Client: What is the target, and where does the binder sit on it?

Consultant: It is a CPCC family cysteine-rich protein from Rheinheimera, possibly just one domain. The site is mostly loops, with some strand and helix.

Client: The target sequence is: MHLACPCCGFNTIEHQMYGSYMLCPICDWEDDQVQLANPCSRGGANHYSLAEEQMKFGKRVDIGTQLYKGYTRNHYWRPLNESELSFYRAQSKVEPWANKGIIDAGNVYWVSNS

My starting design, a 79-residue minibinder, is: GVDEKELKELLIEEADIRIAMLQQMQRFEAVMQERAEKGVADEPFSPEEERKLKRIESNLKRLQKMLKEVLEKIEKVKQ

The predicted pose of the binder on its target:
């Protein structure tokens, strides 16, 4: 079972948990829990934030694409919206976020519950 | 005057940057430890290892610049 890449939504992460530093073979997102905890931060393994990389990738591959380069996309994956961006920007000013990793792969903000 | 909220926010940012730098240094050490455990510490890096190490180095340089900028802001606010 592969986890959905937080950046592109394709099931490329060959781990049971996020935070492995695995590079997504589709979008080159490096699986850095620090930047997953604060998706607007450039302070991690990736030069740009998760939010920035999601936007850039979305211009190359449409959100409706469900199969790409041999990988299927998680149907419930979505990029961050403006409300979420505002929340994470505000949260990062209240306390350090670098140790707030994503522990529960079944309940992450880039995969909507339906 | 000194804005206590601004100073607190900068100190939080400094802490986050320092933790991020430590994590990149730990990634570097993990690469070297894995090679030693496999008995290949004296061999050339593989292309994949070289790419990973170059990314770690680039990340540390960028984080060091970010840290310097935050420390300068902290010093200015404390004046």
């Amino acid at each position: 079972m592969h986890l959905a890449c937080p950046c592109c939504g394709f099931n490329t992460i060959e781990h049971q948990m996020y935070g492995s530093y695995m590079l997504c073979p589709i979008c080159d997102w490096e699986d850095d829990q620090v930047q997953l905890a604060n998706p607007c931060s450039r302070g991690g393994a990736n030069h740009y934030s998760l939010a920035e990389e999601q936007m850039k990738f979305g211009k190359r591959v449409d959100i409706g694409t469900q199969l790409y380069k041999g990988y299927t996309r998680n149907h419930y994956w979505r990029p961050l919206n403006e409300s979420e961006l505002s929340f994470y920007r505000a949260q990062s000013k209240v306390e350090p976020w670098a140790n707030k990793g994503i522990i529960d792969a079944g309940n992450v903000y880039w995969v909507s519950n339906s | 005057g000194v804005d206590e909220k601004e100073l607190k926010e900068l100190l939080i940012e400094e802490a986050d940057i320092r933790i991020a730098m430590l994590q990149q240094m730990q990634r570097f050490e993990a690469v070297m430890q894995e090679r030693a455990e496999k008995g290949v510490a004296d061999e050339p890096f593989s292309p994949e290892e070289e790419r990973k190490l170059k990314r770690i180095e680039s990340n540390l340089k960028r984080l060091q610049k970010m840290l310097k900028e935050v420390l300068e802001k902290i010093e200015k606010v404390k004046q």

Consultant: All the structures and outcomes here are computed predictions, and real binding may differ. The binder's first helix lies along the target's Lys93 to Ala98 and reaches its Tyr21 and Glu30. The second meets the target's Arg42 to His47 loop, as well as Glu30.

Client: Tell me what asparagine in place of Asp16, valine in place of Ile19 and serine in place of Ala20 do to affinity.

Consultant: They raise predicted affinity and become the baseline. Asn16 keeps the hydrogen bonds to the backbone of the target's Trp97 and Ala98, though another to Trp97 goes, and Val19 still meets Ala98. Ser20 adds a hydrogen bond to the target's Gly43 backbone, and the binder's Met66 also reaches Gly43. This step cannot separate the three contributions.

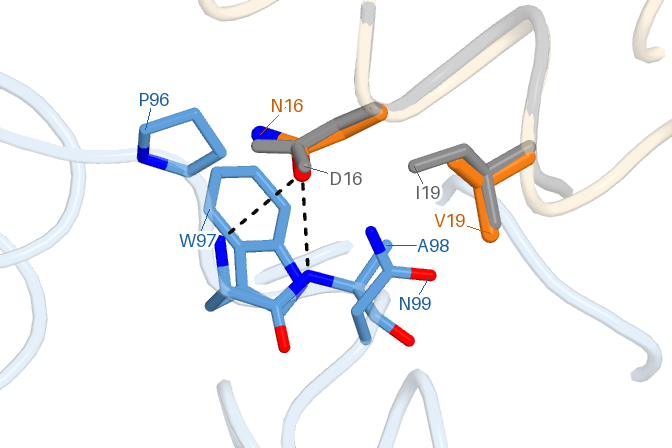
Asparagine in place of Asp16 and valine in place of Ile19 near the target's Pro96 to Asn99, with old side chains gray, new ones orange and target residues blue. Throughout, dashed lines are the polar contacts of just the one model drawn; the discussion ignores those that don't recur across predictions.

Client: Does the variant with aspartate in place of Glu9 bind less well than the baseline?

Consultant: Yes, less well in the prediction. Glu9 rests against the target's Lys93, and the shorter aspartate keeps that contact while adding a salt bridge. The contacts do not explain the decline.

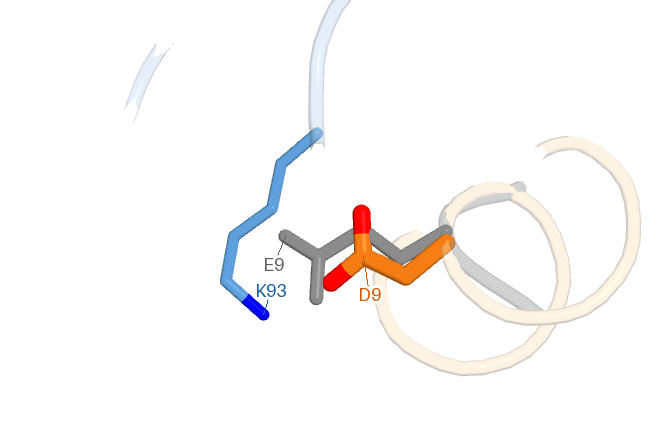
Aspartate in place of Glu9, with the target's Lys93.

Client: What would you expect from leucine in place of Ile17?

Consultant: Expect stronger binding, probably, so it joins the baseline. Ile17 has no lasting target contact, leucine only grazes the target's Gly43, and the binder's Met66 loses its contact there. Leucine generally suits helices better than isoleucine, so the benefit may lie within the binder.

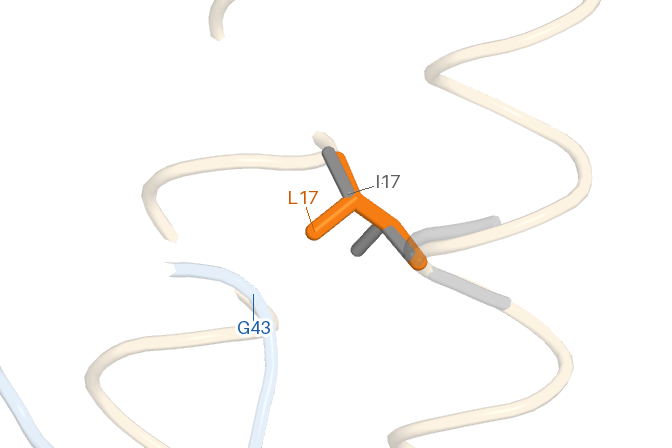
Leucine in place of Ile17, with the target's Gly43.

Client: Does threonine in place of Ser46 make this a better binder?

Consultant: No, it is predicted to be about the same, so serine stays. Neither side chain holds on to the target from this binder loop.

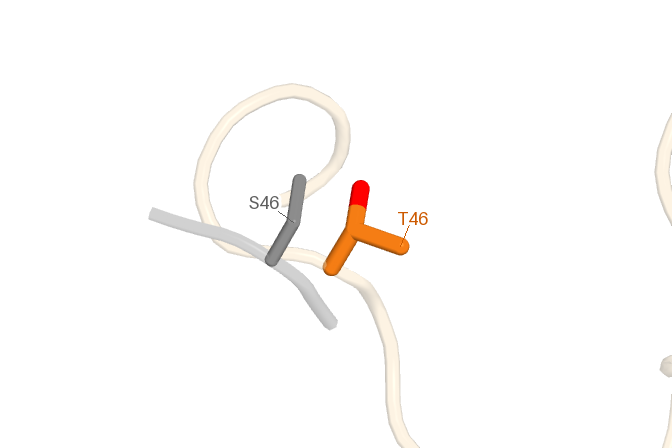
Threonine in place of Ser46, with no target residue close enough to show.

Client: Should I prioritize leucine in place of Gln24?

Consultant: No, deprioritize it; predicted binding falls. Glutamine, on the first helix, brushes the target's Tyr21 and Ala45, while leucine sits more firmly against Ala45 alone. A polar side chain may suit this spot better.

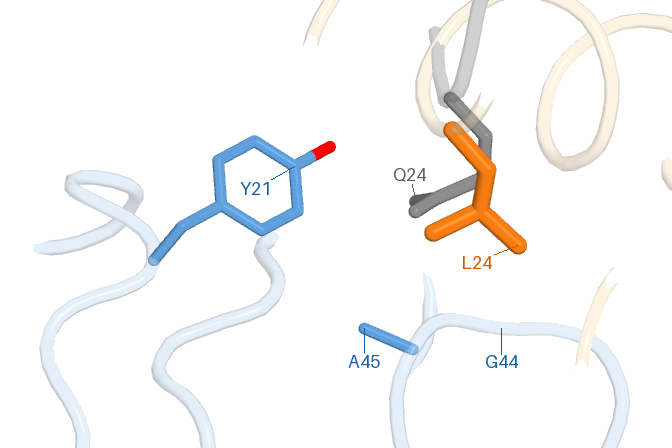
Leucine in place of Gln24, with the target's Tyr21, Gly44 and Ala45.

Client: Tell me what glutamine in place of Ile12, histidine in place of Asn16 and aspartate in place of Asn59 do together.

Consultant: They lower predicted affinity sharply, and the binder can no longer be placed reliably. In the baseline, Ile12 covers the target's Lys93 to Pro96, Asn16 bonds to the backbone of its Trp97 and Ala98, and Asn59 to that of its Ala45. Three apparent anchors change at once, so none can be singled out.

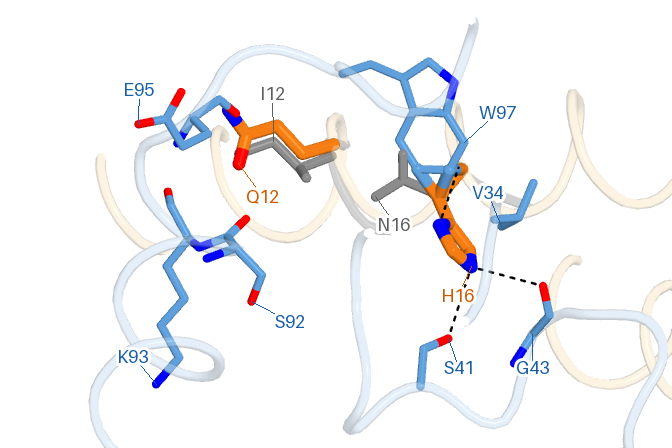
Histidine in place of Asn16 and glutamine in place of Ile12, with target residues including Lys93, Glu95 and Trp97.

Client: Does phenylalanine in place of Arg27 leave it binding less well?

Consultant: Yes, far less well by prediction. Arginine, on the first helix, lies against the target's Tyr21 and forms a salt bridge with its Glu30. Phenylalanine keeps only the Tyr21 contact. A rigid, nonpolar ring may fit poorly so near an acidic group.

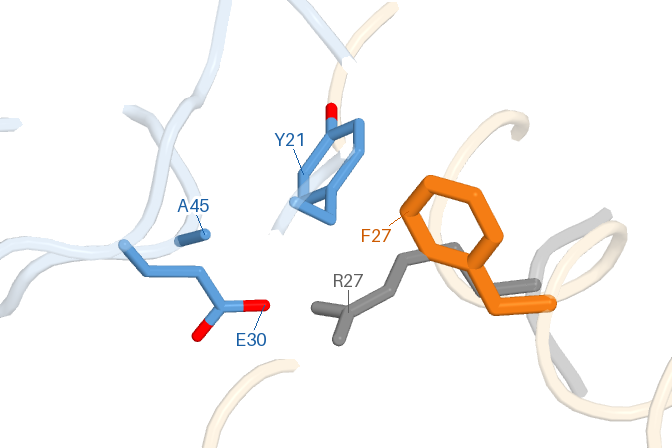
Phenylalanine in place of Arg27, with the target's Tyr21, Glu30 and Ala45.

Client: What would you expect with serine in place of Arg62?

Consultant: Expect much weaker binding, likely. From the second helix, arginine hydrogen-bonds to the target's His47 and the backbone of its Arg42, Gly44 and Asn46. Serine seems too short for that and merely skims His47. The binder's Ser20 and Asn59 also lose their hydrogen bonds to this loop.

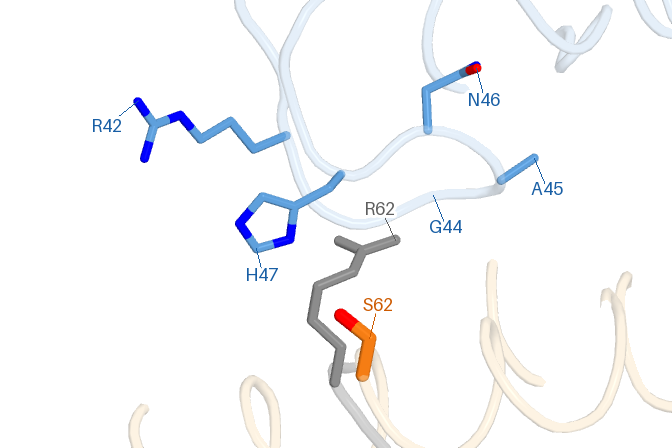
Serine in place of Arg62, with the target's Arg42 and Gly44 to His47.

Client: Does tryptophan in place of Arg27 improve the binder?

Consultant: No, it is predicted to be much worse. Like phenylalanine, it meets the target's Tyr21 without the Glu30 salt bridge. The binder's Asn59 also loses its hydrogen bond to the target's Ala45, while Arg62 gains one. Aromatic bulk again seems a poor fit.

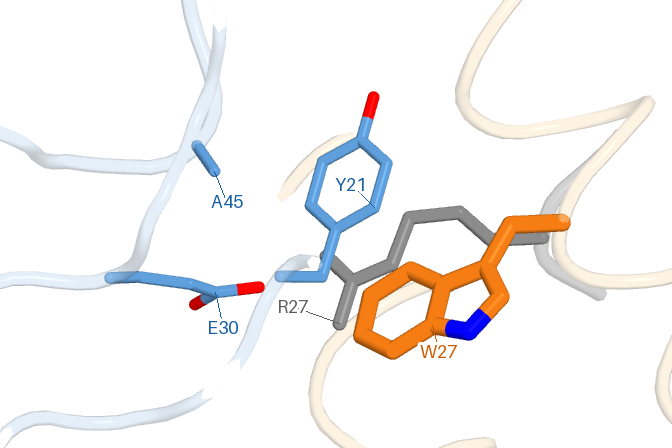
Tryptophan in place of Arg27, with the target's Tyr21, Glu30 and Ala45.

Client: Should I prioritize alanine in place of the binder's Ser20?

Consultant: No particular reason; predicted binding hardly changes, and serine stays. Alanine gives up the hydrogen bond to the target's Gly43 and lightly touches its Val34 and Gly43. That bond appears dispensable, suggesting the first step's gain comes from Asn16, Val19 or both.

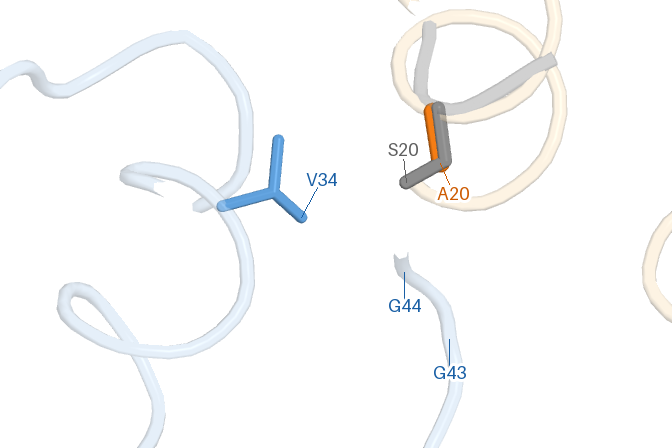
Alanine in place of the binder's Ser20, with the target's Val34, Gly43 and Gly44.

Client: Tell me what glutamine in place of Arg27 does to affinity.

Consultant: It raises predicted affinity and enters the baseline. Glutamine keeps the contact with the target's Tyr21 but gives up the Glu30 salt bridge, so that bridge is not essential. Meanwhile the binder's Ile12, Gln23 and Arg55 gain contact with the target's Trp97, Tyr21 and Glu30, respectively. A smaller, neutral, polar side chain may let both helices settle closer.

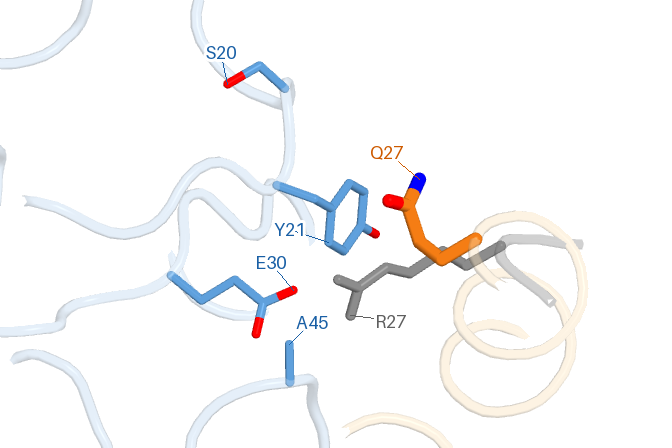
Glutamine in place of Arg27, with the target's Ser20, Tyr21, Glu30 and Ala45.

Client: Does the variant with alanine in place of Glu48 bind less well?

Consultant: No, about as well in the prediction, and the baseline stands. This position on the second helix makes no persistent target contact, with or without its charge.

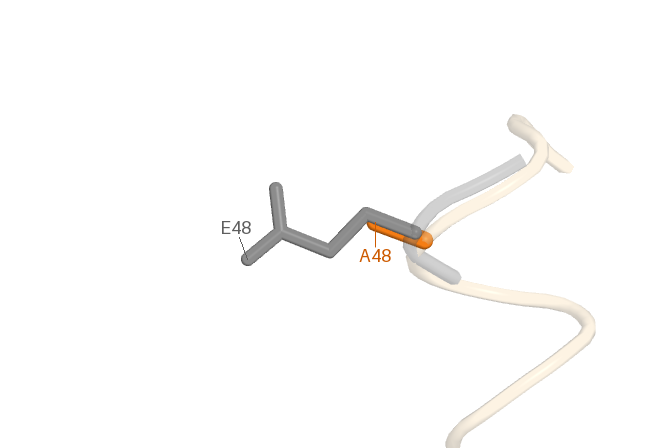
Alanine in place of Glu48, with no target residue within range.

Client: What would you expect from glutamine in place of Met25, tyrosine in place of Phe28 and threonine in place of Ser46?

Consultant: Expect roughly unchanged binding, so none is kept. These two first-helix positions and the loop position have no stable target contact before or after.

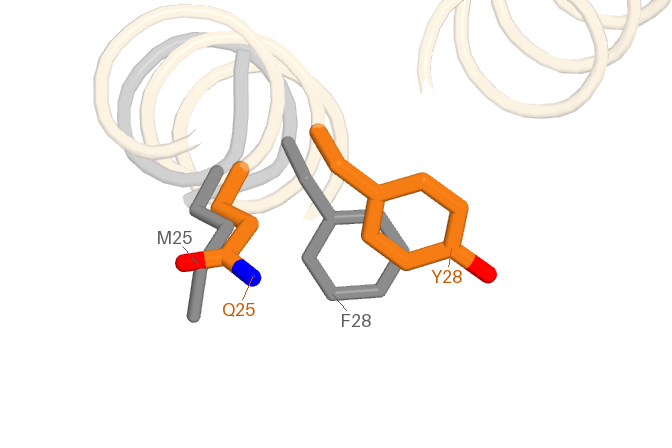
Glutamine in place of Met25 and tyrosine in place of Phe28, with no target residue near enough to draw.

Client: Do arginine in place of Gln27, threonine in place of Ser46 and alanine in place of Glu48 make a better binder?

Consultant: No, a worse one by prediction. The salt bridge to the target's Glu30 returns, but the contacts that the binder's Ile12, Gln23 and Arg55 gain with glutamine disappear. The other two substitutions stay clear of the target and are neutral individually, so arginine is the likely cause.

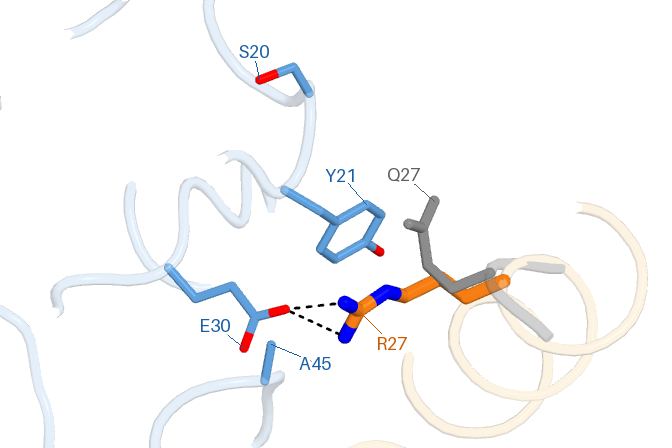
Arginine in place of Gln27, with the target's Ser20, Tyr21, Glu30 and Ala45.

Client: Should I prioritize asparagine in place of Ile12, isoleucine in place of Gln27 and asparagine in place of Arg62?

Consultant: No, deprioritize them; predicted binding falls steeply. Asn12 still meets the target's Glu95 and Pro96 but loses Val94 and Trp97, while Ile27 stays against its Tyr21. Asn62 touches the target's His47 without arginine's backbone hydrogen bonds. That echoes serine at 62, though any of the three could contribute.

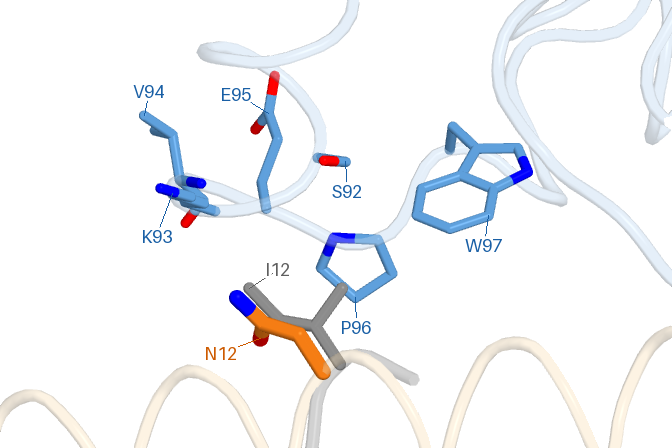
Asparagine in place of Ile12, with the target's Ser92 to Trp97.

Client: Tell me what aspartate in place of Asn59 does by itself.

Consultant: It lowers predicted affinity greatly. Aspartate still touches the target's Ala45 but loses the hydrogen bond to its backbone, as does the binder's Arg55. It also brings a negative charge close to the target's Glu30, where repulsion is likely. This substitution may account for some of the earlier drop in the step that includes it.

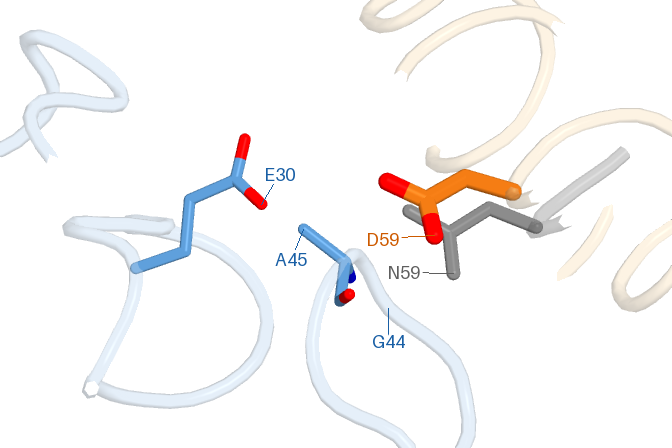
Aspartate in place of Asn59, with the target's Glu30, Gly44 and Ala45.

Client: Does glutamate in place of Gln27 leave it binding less well?

Consultant: Yes, predicted binding is far weaker. Contact with the target's Tyr21 remains, while the binder's Ile12 loses the target's Trp97. The two side chains are nearly the same shape, so charge is the likely problem, perhaps because the target's Glu30 is in the vicinity.

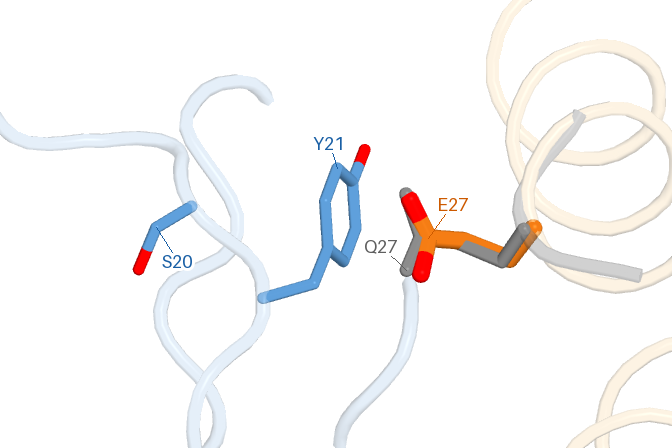
Glutamate in place of Gln27, with the target's Ser20 and Tyr21.

Client: Which design is best overall?

Consultant: The one carrying Asn16, Leu17, Val19, Ser20 and Gln27. It is predicted to bind far better than the start, with a confidently modelled interface. Its sequence is: GVDEKELKELLIEEANLRVSMLQQMQQFEAVMQERAEKGVADEPFSPEEERKLKRIESNLKRLQKMLKEVLEKIEKVKQ

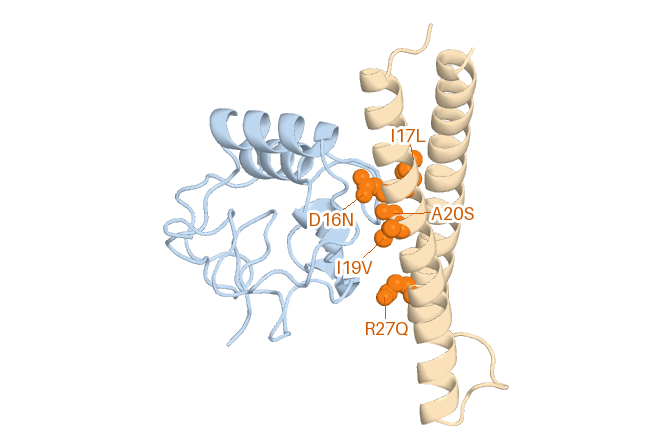
The whole final complex, with the target pale blue, the binder pale orange and side chains that differ from the start as orange spheres.

Client: So what does this target want from a binder?

Consultant: Along the target's Val94 to Ala98, the predictions favor hydrophobic Ile12 and Val19, with Asn16 hydrogen-bonding to the backbone, though none is tested alone. Leucine is preferred at 17, just off the interface. Against the target's Tyr21 they favor neutral, polar Gln27, with Gln23 and Gln24 close by. On the second helix, they favor long Arg62 and neutral Asn59 for bonding to the backbone of the target's Arg42 to Ala45, while Arg55 pairs with its Glu30.

They argue against acidic side chains at binder positions 27 and 59, aromatic rings at 27, leucine at 24, aspartate at 9 and a short side chain at 62. Positions 25, 28, 46 and 48 tolerate the substitutions tried, and 20 accepts serine or alanine. An extra salt bridge is no assurance of better predicted binding here.